Mutating a nanobody against a bacterial FHA domain-containing protein

Target, an FHA domain-containing protein: MWTLVVRKSPSLRAGAAFSFSTGAHALAGRAPETDIHLDDTFVSSKHALFEATPAGLQVEDLRSTNGTQVNGADISGARVLLPGDRVEIGDTVFEVEVR

Starting nanobody, numbered sequentially along the chain: EVQLQASGGGLVQAGGSLRLSCAASGSDYRLVSVAWYRQSPGKERELVAKSNYDFKYYADSVKGRFTISNDAAKNTVDLQMNSLKPEDTAVYYCNAILKYLNEDLDDYVFVWGQGTQVTVSS

Predicted starting complex, target first:
């Protein structure tokens, strides 16, 4: 099961884990209607979308103000993630695992 | 793997009512958030209603007709659909956030359920 593990964050506890069953998705952002709530002024209201597809876990930047980084590089649109990848949204860093 | 099942669909006349249920398989988690989506043929998936803790959302097309509620005894979240219209015809899906029952861990699972067909005839 694809899993995002928090490595550091101003609002989420380090070690917090978000796992995805097949076909699941989660919206990350500052807005209260998001699934992964990031209380962080550098995070857009609807910042990024994670989706577990048959091809793997992907992240899509939703035209956020400050961007979404994978392994230190800004992404444009969607990126398929690999185990060990690090995703940065504002000051929050997730590491991708398969559990 | 935790699985999520939407049920309660069927065929109903316009003006009728249906109650959908979203139930998680697995004993180690509790439902902490549910979103109901629907998809008609040839159209994109639409968020219809969402509930987490103190926040509830309803799409404008269903406000006043649909109500989301929890049944803690059954570990389910239901969608009560009243005053149904032919345009409500769709496959309805639930998407849930489950939290692991160990309070020392912040472990969550996002689960997408199998759909249930709702058909509203005029």
């Amino acid at each position: 099961m694809w899993t995002l593990v928090v490595r550091k964050s101003p609002s989420l506890r380090a070690g917090a884990a978000f796992s995805f069953s097949t076909g699941a998705h989660a919206l990350a952002g500052r807005a209260p209607e998001t699934d992964i709530h990031l209380d962080d002024t550098f995070v857009s209201s609807k910042h990024a979308l994670f989706e577990a597809t048959p091809a793997g876990l992907q992240v899509e930047d939703l035209r956020s103000t400050n961007g979404t980084q994978v392994n230190g590089a800004d992404i444009s649109g969607a990126r398929v993630l690999l185990p060990g990848d690090r995703v940065e949204i504002g000051d929050t860093v997730f590491e991708v695992e398969v559990r | 793997e935790v699985q999520l099942q939407a049920s309660g669909g069927g065929l109903v006349q316009a003006g009728g009512s249906l109650r959908l249920s979203c139930a998680a398989s697995g004993s180690d988690y509790r439902l902490v958030s549910v979103a109901w989506y629907r998809q008609s043929p040839g159209k994109e998936r639409e968020l219809v209603a969402k509930s987490n803790y103190d926040f509830k959302y309803y799409a404008d097309s269903v406000k006043g007709r649909f109500t989301i509620s929890n049944d803690a005894a059954k570990n389910t979240v239901d969608l009560q659909m009243n005053s149904l219209k032919p345009e409500d015809t769709a496959v309805y899906y639930c998407n849930a956030i489950l939290k692991y029952l160990n309070e020392d861990l912040d472990d969550y699972v996002f689960v997408w359920g199998q759909g249930t067909q709702v058909t509203v005839s005029s």

All structures and binding outcomes here are computed predictions, and none has been measured.

Round 1. The starting nanobody is the first baseline. Carrying arginine in place of Tyr108 and alanine in place of Val111, both in its CDR3, the complex is predicted to be less stable. Arg108 keeps the backbone hydrogen bonds to target Ala17 and Ser19, but the smaller Ala111 only grazes target Ser21, where valine packed. Binder Phe55 and Ile97 also lose their packing, so the loosening extends beyond the mutated sites.

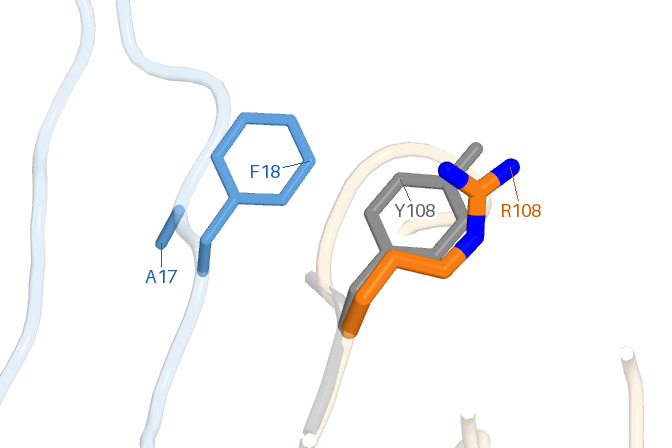
Arginine in place of Tyr108 near target Ala17 and Phe18, with the old side chain gray, the new one orange and target residues blue. In every panel, a dashed line is a polar contact in that particular model; the text follows the consensus of the predictions, so the two can differ.

Round 2. The variant has serine in place of Asp104, asparagine in place of Asp107 and glycine in place of Phe110, all in CDR3. Predicted verdict: a severely impaired binder. No reliable complex emerges. In the baseline, Phe110 packs against target Phe18, Phe20, Ala26, Asp35 and Ile36. Glycine leaves this largely hydrophobic patch unfilled, a likely cause, though the mutations are not tested separately.

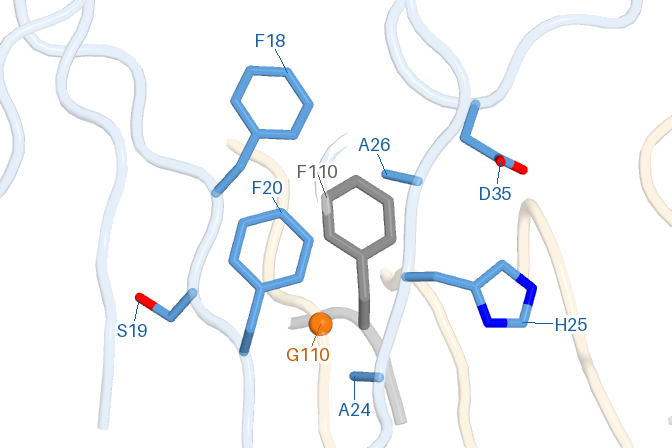
Glycine in place of Phe110, near target Phe18, Phe20 and Ala26.

Round 3. With isoleucine in place of Leu31 (CDR1), lysine in place of Asn52 (CDR2) and glutamate in place of Asp106 (CDR3), the binder is expected to bind much like the baseline. Position 31 makes no lasting contact either way. Lys52 gains a hydrogen bond to the backbone of target Thr34, while Glu106 packs against target Arg13 without aspartate's salt bridge. Gain and loss may cancel.

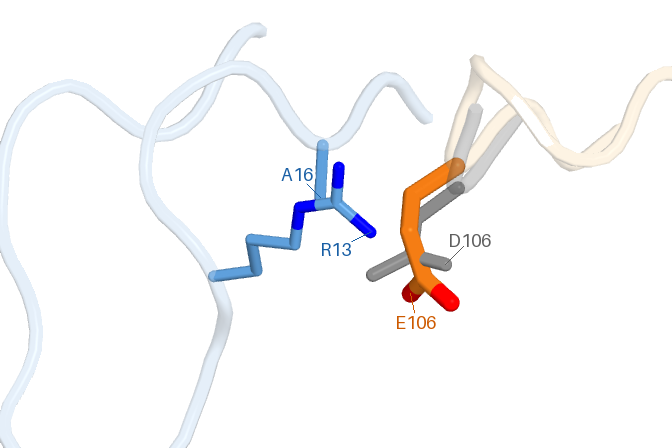
Glutamate in place of Asp106, beside target Arg13 and Ala16.

Round 4. Glutamine in place of Leu105, tyrosine in place of Asp106 and glutamate in place of Phe110 bring a steep decline in predicted affinity. The binder finds no dependable placement. Tyrosine removes the charge that paired with target Arg13, and Glu110 would bring a negative charge into a hydrophobic patch bordered by target Asp35. Either could be costly.

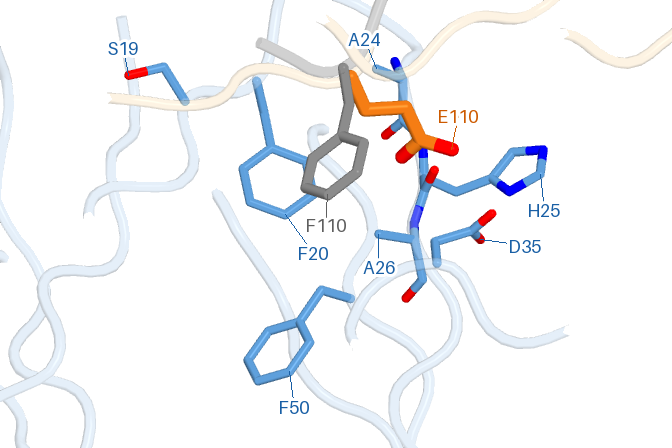
Glutamate in place of Phe110, overlaid on the baseline pose near target Phe20, Ala26 and Asp35.

Round 5. Benchmarked against the baseline, the variant with leucine in place of Phe55 (CDR2), serine in place of Asn95 and glutamate in place of Asp104 (both CDR3) ranks about equally for predicted binding. Position 55 stops packing on target Glu33, position 95 loses a faint contact with target His25, and the backbone hydrogen bond from 104 to target Arg13 disappears. These contacts seem dispensable in this design.

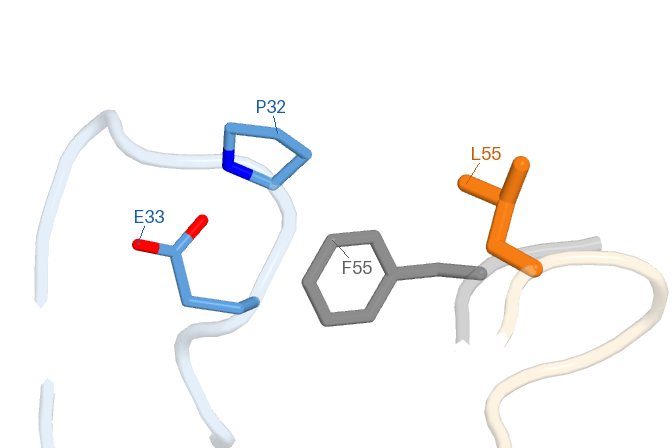
Leucine in place of Phe55, near target Pro32 and Glu33.

Round 6. After tryptophan in place of Leu105, proline in place of Asp107 and asparagine in place of Tyr108, computed affinity is reduced. Trp105 only brushes the target, Pro107 packs on target Ala17, and Asn108 keeps tyrosine's backbone bonds. However, binder Asp106 loses its salt bridge to target Arg13, and binder Ile97 leaves target Asp35. New contacts from the nanobody's framework apparently do not compensate.

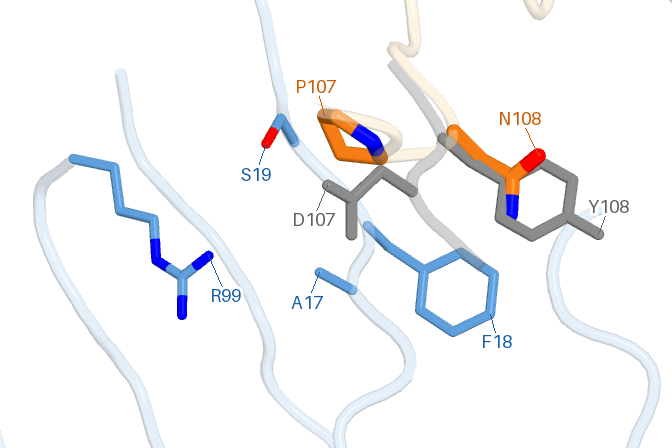
Asparagine in place of Tyr108 and proline in place of Asp107, near target Ala17, Phe18 and Ser19.

Round 7. With histidine in place of Asp104, glutamate in place of Asp107 and tyrosine in place of Phe110, the modelled complex appears less stable than the baseline. Yet Tyr110 keeps phenylalanine's packing and adds a hydrogen bond to the backbone of target Asp35, and Glu107 forms a salt bridge with target Arg99. His104 loses the bond to target Arg13, and binder Val109 slips off target Ser19. The contacts do not clearly explain the decline, but burying a hydroxyl may cost more than its bond returns.

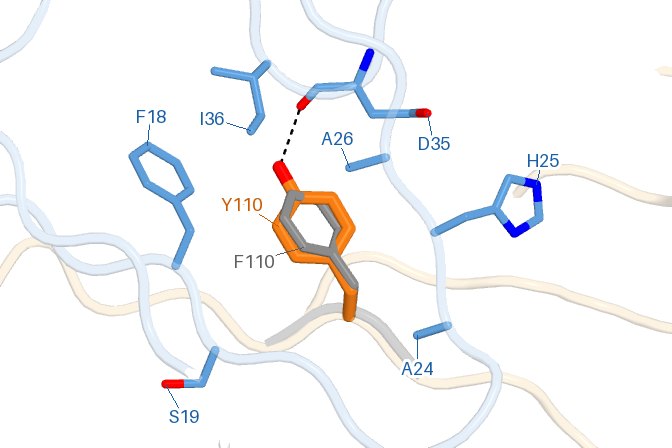
Tyrosine in place of Phe110, near target Phe18, Asp35 and Ile36.

Round 8. The variant carries proline in place of Asn52, proline in place of Asp104 and phenylalanine in place of Tyr108. Predicted verdict: a much poorer binder. Phe108 preserves tyrosine's contacts and Pro52 packs on target Glu33, but Pro104 loses touch with the target and the whole binder shifts. Proline restricts the backbone, so reshaped loops are a plausible cause.

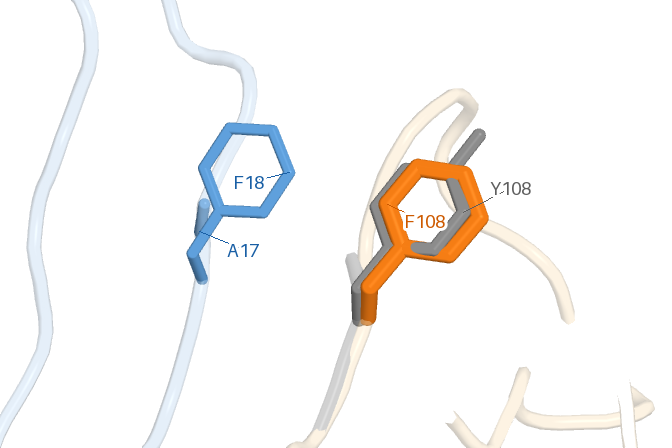
Phenylalanine in place of Tyr108, beside target Ala17 and Phe18.

Round 9. Carrying leucine in place of Asn52, arginine in place of Tyr53 and glutamate in place of Asp106, the binder is predicted to bind better than the baseline. Leu52 packs on target Glu33, whereas asparagine only skimmed that loop. Arg53 hydrogen-bonds to the backbone of target Pro32 and Thr34, where tyrosine made no stable contact. Its long, donor-rich side chain suits exposed carbonyls. Glu106 retains aspartate's contacts, including the salt bridge this time. The new contacts point to CDR2, though no mutation is isolated, and all three enter the new baseline.

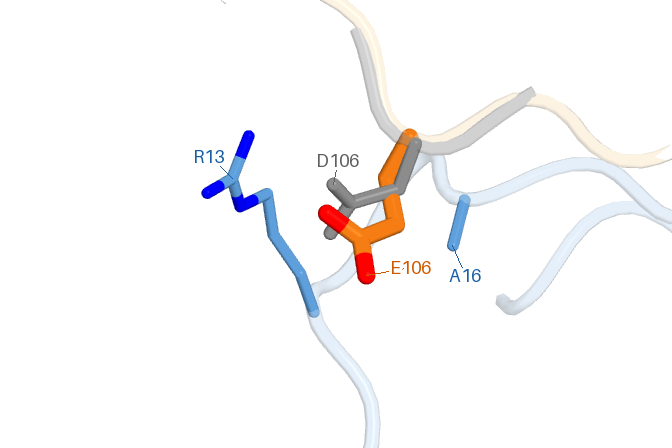
Glutamate in place of Asp106, with target Arg13 and Ala16.

Round 10. Leucine in place of Phe55, phenylalanine in place of Asp107 and leucine in place of Phe110 give a decline in predicted affinity. Leu55 keeps its packing, and Phe107 gains some on target Ala17 and Ser19. Leu110 still meets target Phe20 and Ala26 but no longer reaches Phe18, Asp35 or Ile36. Hydrophobicity alone seems insufficient here without the ring's shape.

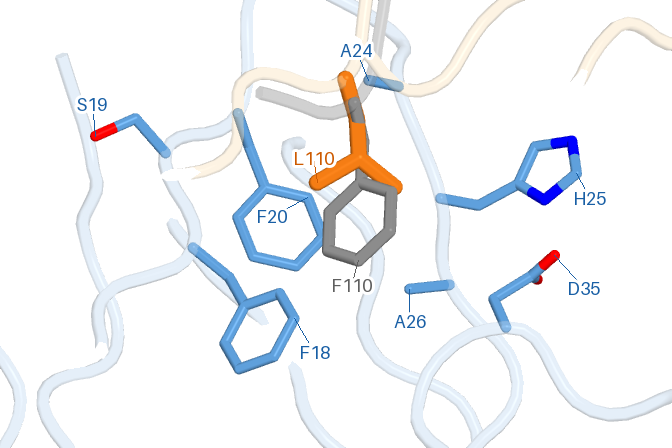
Leucine in place of Phe110, near target Phe18, Phe20 and Ala26.

Round 11. Against the baseline, the variant with valine in place of Tyr108 and aspartate in place of Phe110 ranks far lower for predicted binding. No convincing bound arrangement is found. Both aromatic side chains that packed on target Phe18 are gone, and a short carboxylate at 110 would be costly to bury.

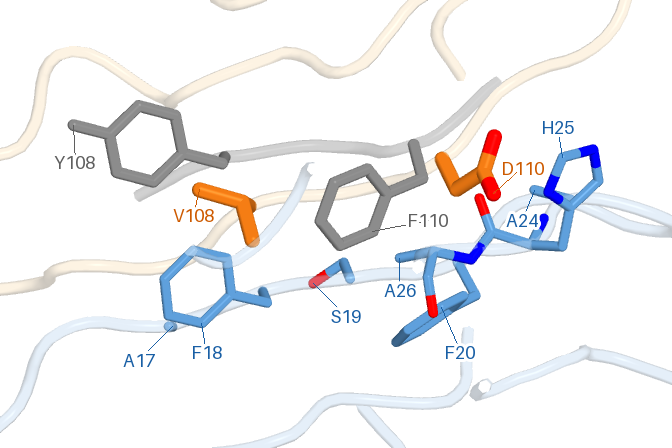
Aspartate in place of Phe110 and valine in place of Tyr108, overlaid on the baseline pose near target Phe18 and Phe20.

Round 12. With histidine in place of Phe55, lysine in place of Ile97 and arginine in place of Phe110, expected affinity is greatly reduced. The binder's placement becomes uncertain. Positive charges might seem suited to nearby target Asp35, but they replace hydrophobic packing, and binder Lys50 already pairs with that aspartate.

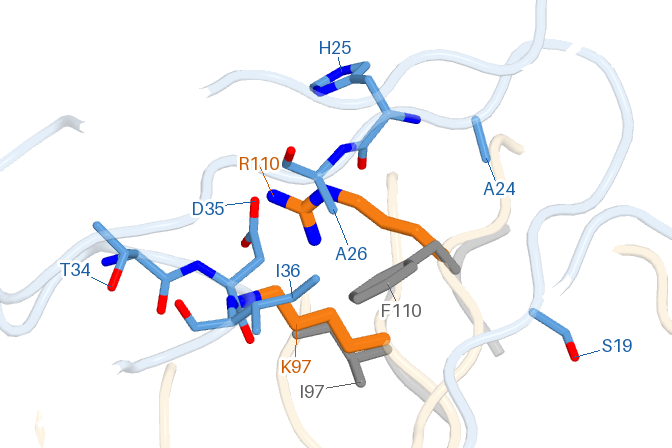
Arginine in place of Phe110 and lysine in place of Ile97, overlaid on the baseline pose near target Ala26, Asp35 and Ile36.

Round 13. Carrying serine in place of Arg53, lysine in place of Glu106 and asparagine in place of Asp107, the complex is predicted to be far less stable. No trustworthy structure results, even with Phe110 intact. Serine is probably too short to reach the target backbone at Pro32 and Thr34, and Lys106 would face the like charge of target Arg13.

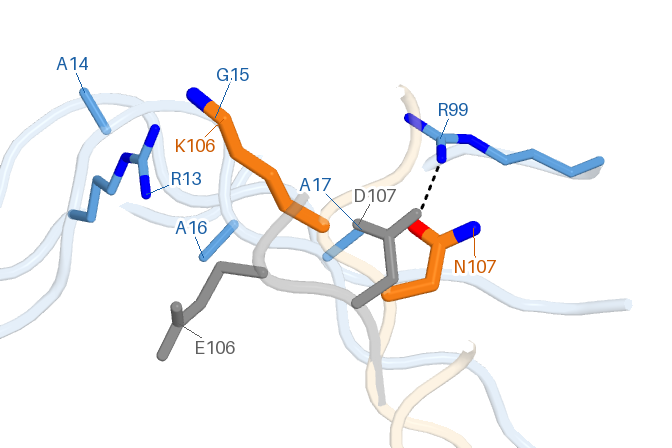
Lysine in place of Glu106 and asparagine in place of Asp107, near target Arg13, Ala17 and Arg99.

Round 14. The variant has arginine in place of Phe55, alanine in place of Ile97 and methionine in place of Phe110. Computed verdict: a heavily impaired binder. It settles in no clear position. Flexible methionine lacks the flat ring, and alanine probably cannot pack on target Asp35 as isoleucine does, so adjacent contacts may weaken together.

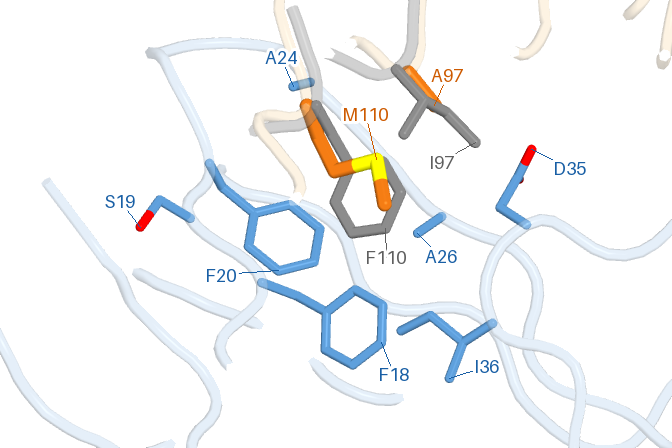
Methionine in place of Phe110 and alanine in place of Ile97, near target Phe20, Asp35 and Ile36.

Round 15. With valine in place of Phe55 and tyrosine in place of Asp107, the binder is expected to bind worse than the baseline. Tyr107 packs on target Ala17 and Ser19 and hydrogen-bonds to the latter, while Val55 loses target Pro32 and Glu33. Losing that packing was tolerated in round 5, so either it matters more with the altered CDR2 or the bulk at 107 is unhelpful.

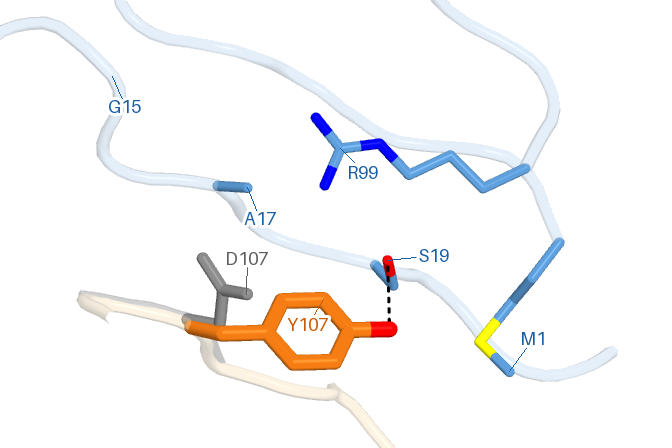
Tyrosine in place of Asp107, near target Ala17, Ser19 and Arg99.

Round 16. Phenylalanine in place of Tyr29 (CDR1), lysine in place of Leu52 and proline in place of Glu103 (CDR3) bring a large drop in predicted affinity. Neither Phe29 nor Pro103 holds the target. Lys52 gives up leucine's packing on target Glu33, and binder Arg53 loses its hydrogen bonds. Lysine was tolerated at 52 in round 3, so the trouble may be its new arginine neighbor, or the proline.

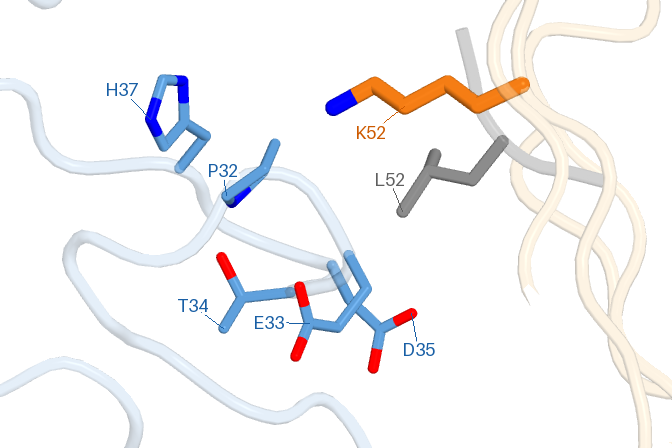
Lysine in place of Leu52, near target Pro32, Glu33 and Thr34.

Round 17. Compared with the baseline, the variant with isoleucine in place of Leu105 and isoleucine in place of Asp107 ranks higher for predicted binding. Ile105 makes no lasting contact, and Ile107 only grazes target Ala17 and Arg99. Binder Trp112 gains a hydrogen bond to the backbone of target Gly23, while binder Lys50 and Phe110 each lose some contact. The contacts do not explain the gain, although beta-branched residues may favor an extended CDR3. Both mutations join the baseline.

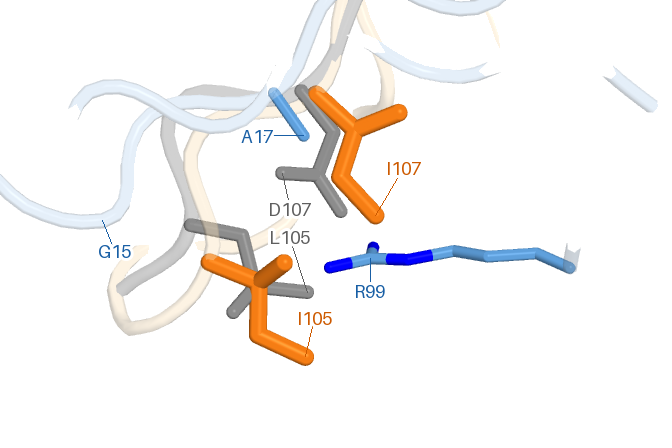
Isoleucine in place of both Asp107 and Leu105, near target Gly15, Ala17 and Arg99.

Round 18. After histidine in place of Phe55, tryptophan in place of Phe110 and leucine in place of Val111, modelled affinity is sharply reduced. His55 still packs on target Glu33, and Trp110 adds contacts with target Ala24 and His25. However, Leu111 only skims target Ser21, and binder Trp112 stops packing on target His25. The larger side chains may crowd their neighbors.

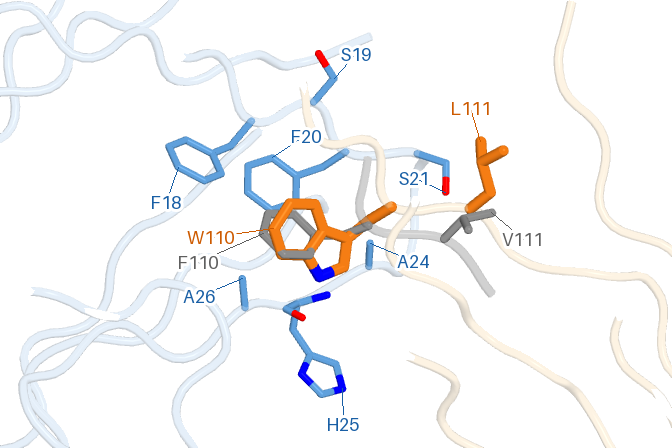
Tryptophan in place of Phe110 and leucine in place of Val111, near target Phe20, Ser21 and His25.

The best design is that of round 17, with Leu52, Arg53, Ile105, Glu106 and Ile107. Its interface is confidently modelled, and it is predicted to bind far better than the starting nanobody.

Final sequence: EVQLQASGGGLVQAGGSLRLSCAASGSDYRLVSVAWYRQSPGKERELVAKSLRDFKYYADSVKGRFTISNDAAKNTVDLQMNSLKPEDTAVYYCNAILKYLNEDIEIYVFVWGQGTQVTVSS

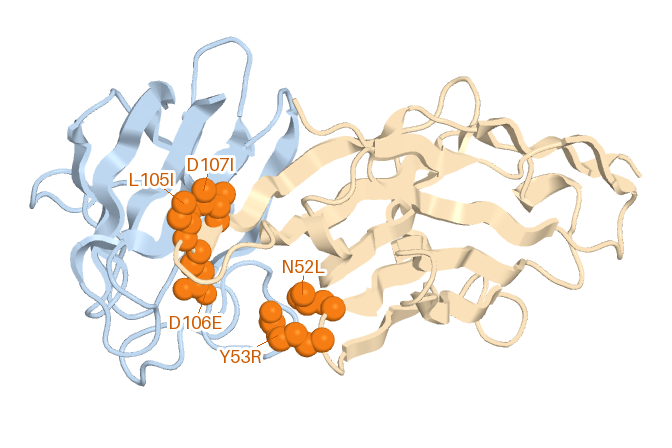
The final complex, with the target pale blue, the binder pale orange and the side chains that differ from the start as orange spheres.

For this target, the predictions favor a CDR3 that lies alongside the target strand, with binder residues 106, 108 and 110 bonding backbone to backbone with target Ala17, Ser19 and Ser21. Phenylalanine at binder 110 fills the patch formed by target Phe18, Phe20, Ala26 and Ile36. Every variant replacing it fares worse, though always alongside other mutations. The same holds for binder Tyr108 and Val111. Binder Val109 and framework Trp112 add packing on either side.

At binder 106, the predictions favor an acidic residue near target Arg13, although the final model shows no salt bridge there. Isoleucines at 105 and 107 are favored as a pair, for unclear reasons. Along the target loop from Pro32 to Asp35, the preferred binder offers hydrophobic packing from Leu52, Phe55 and Ile97, hydrogen-bond donors from Arg53, and a salt bridge from Lys50.

The predictions argue against charge or a change of size at binder 110, lysine at 106 or beside Arg53, and the prolines tried in these loops. They also discourage adding contacts at the expense of existing packing.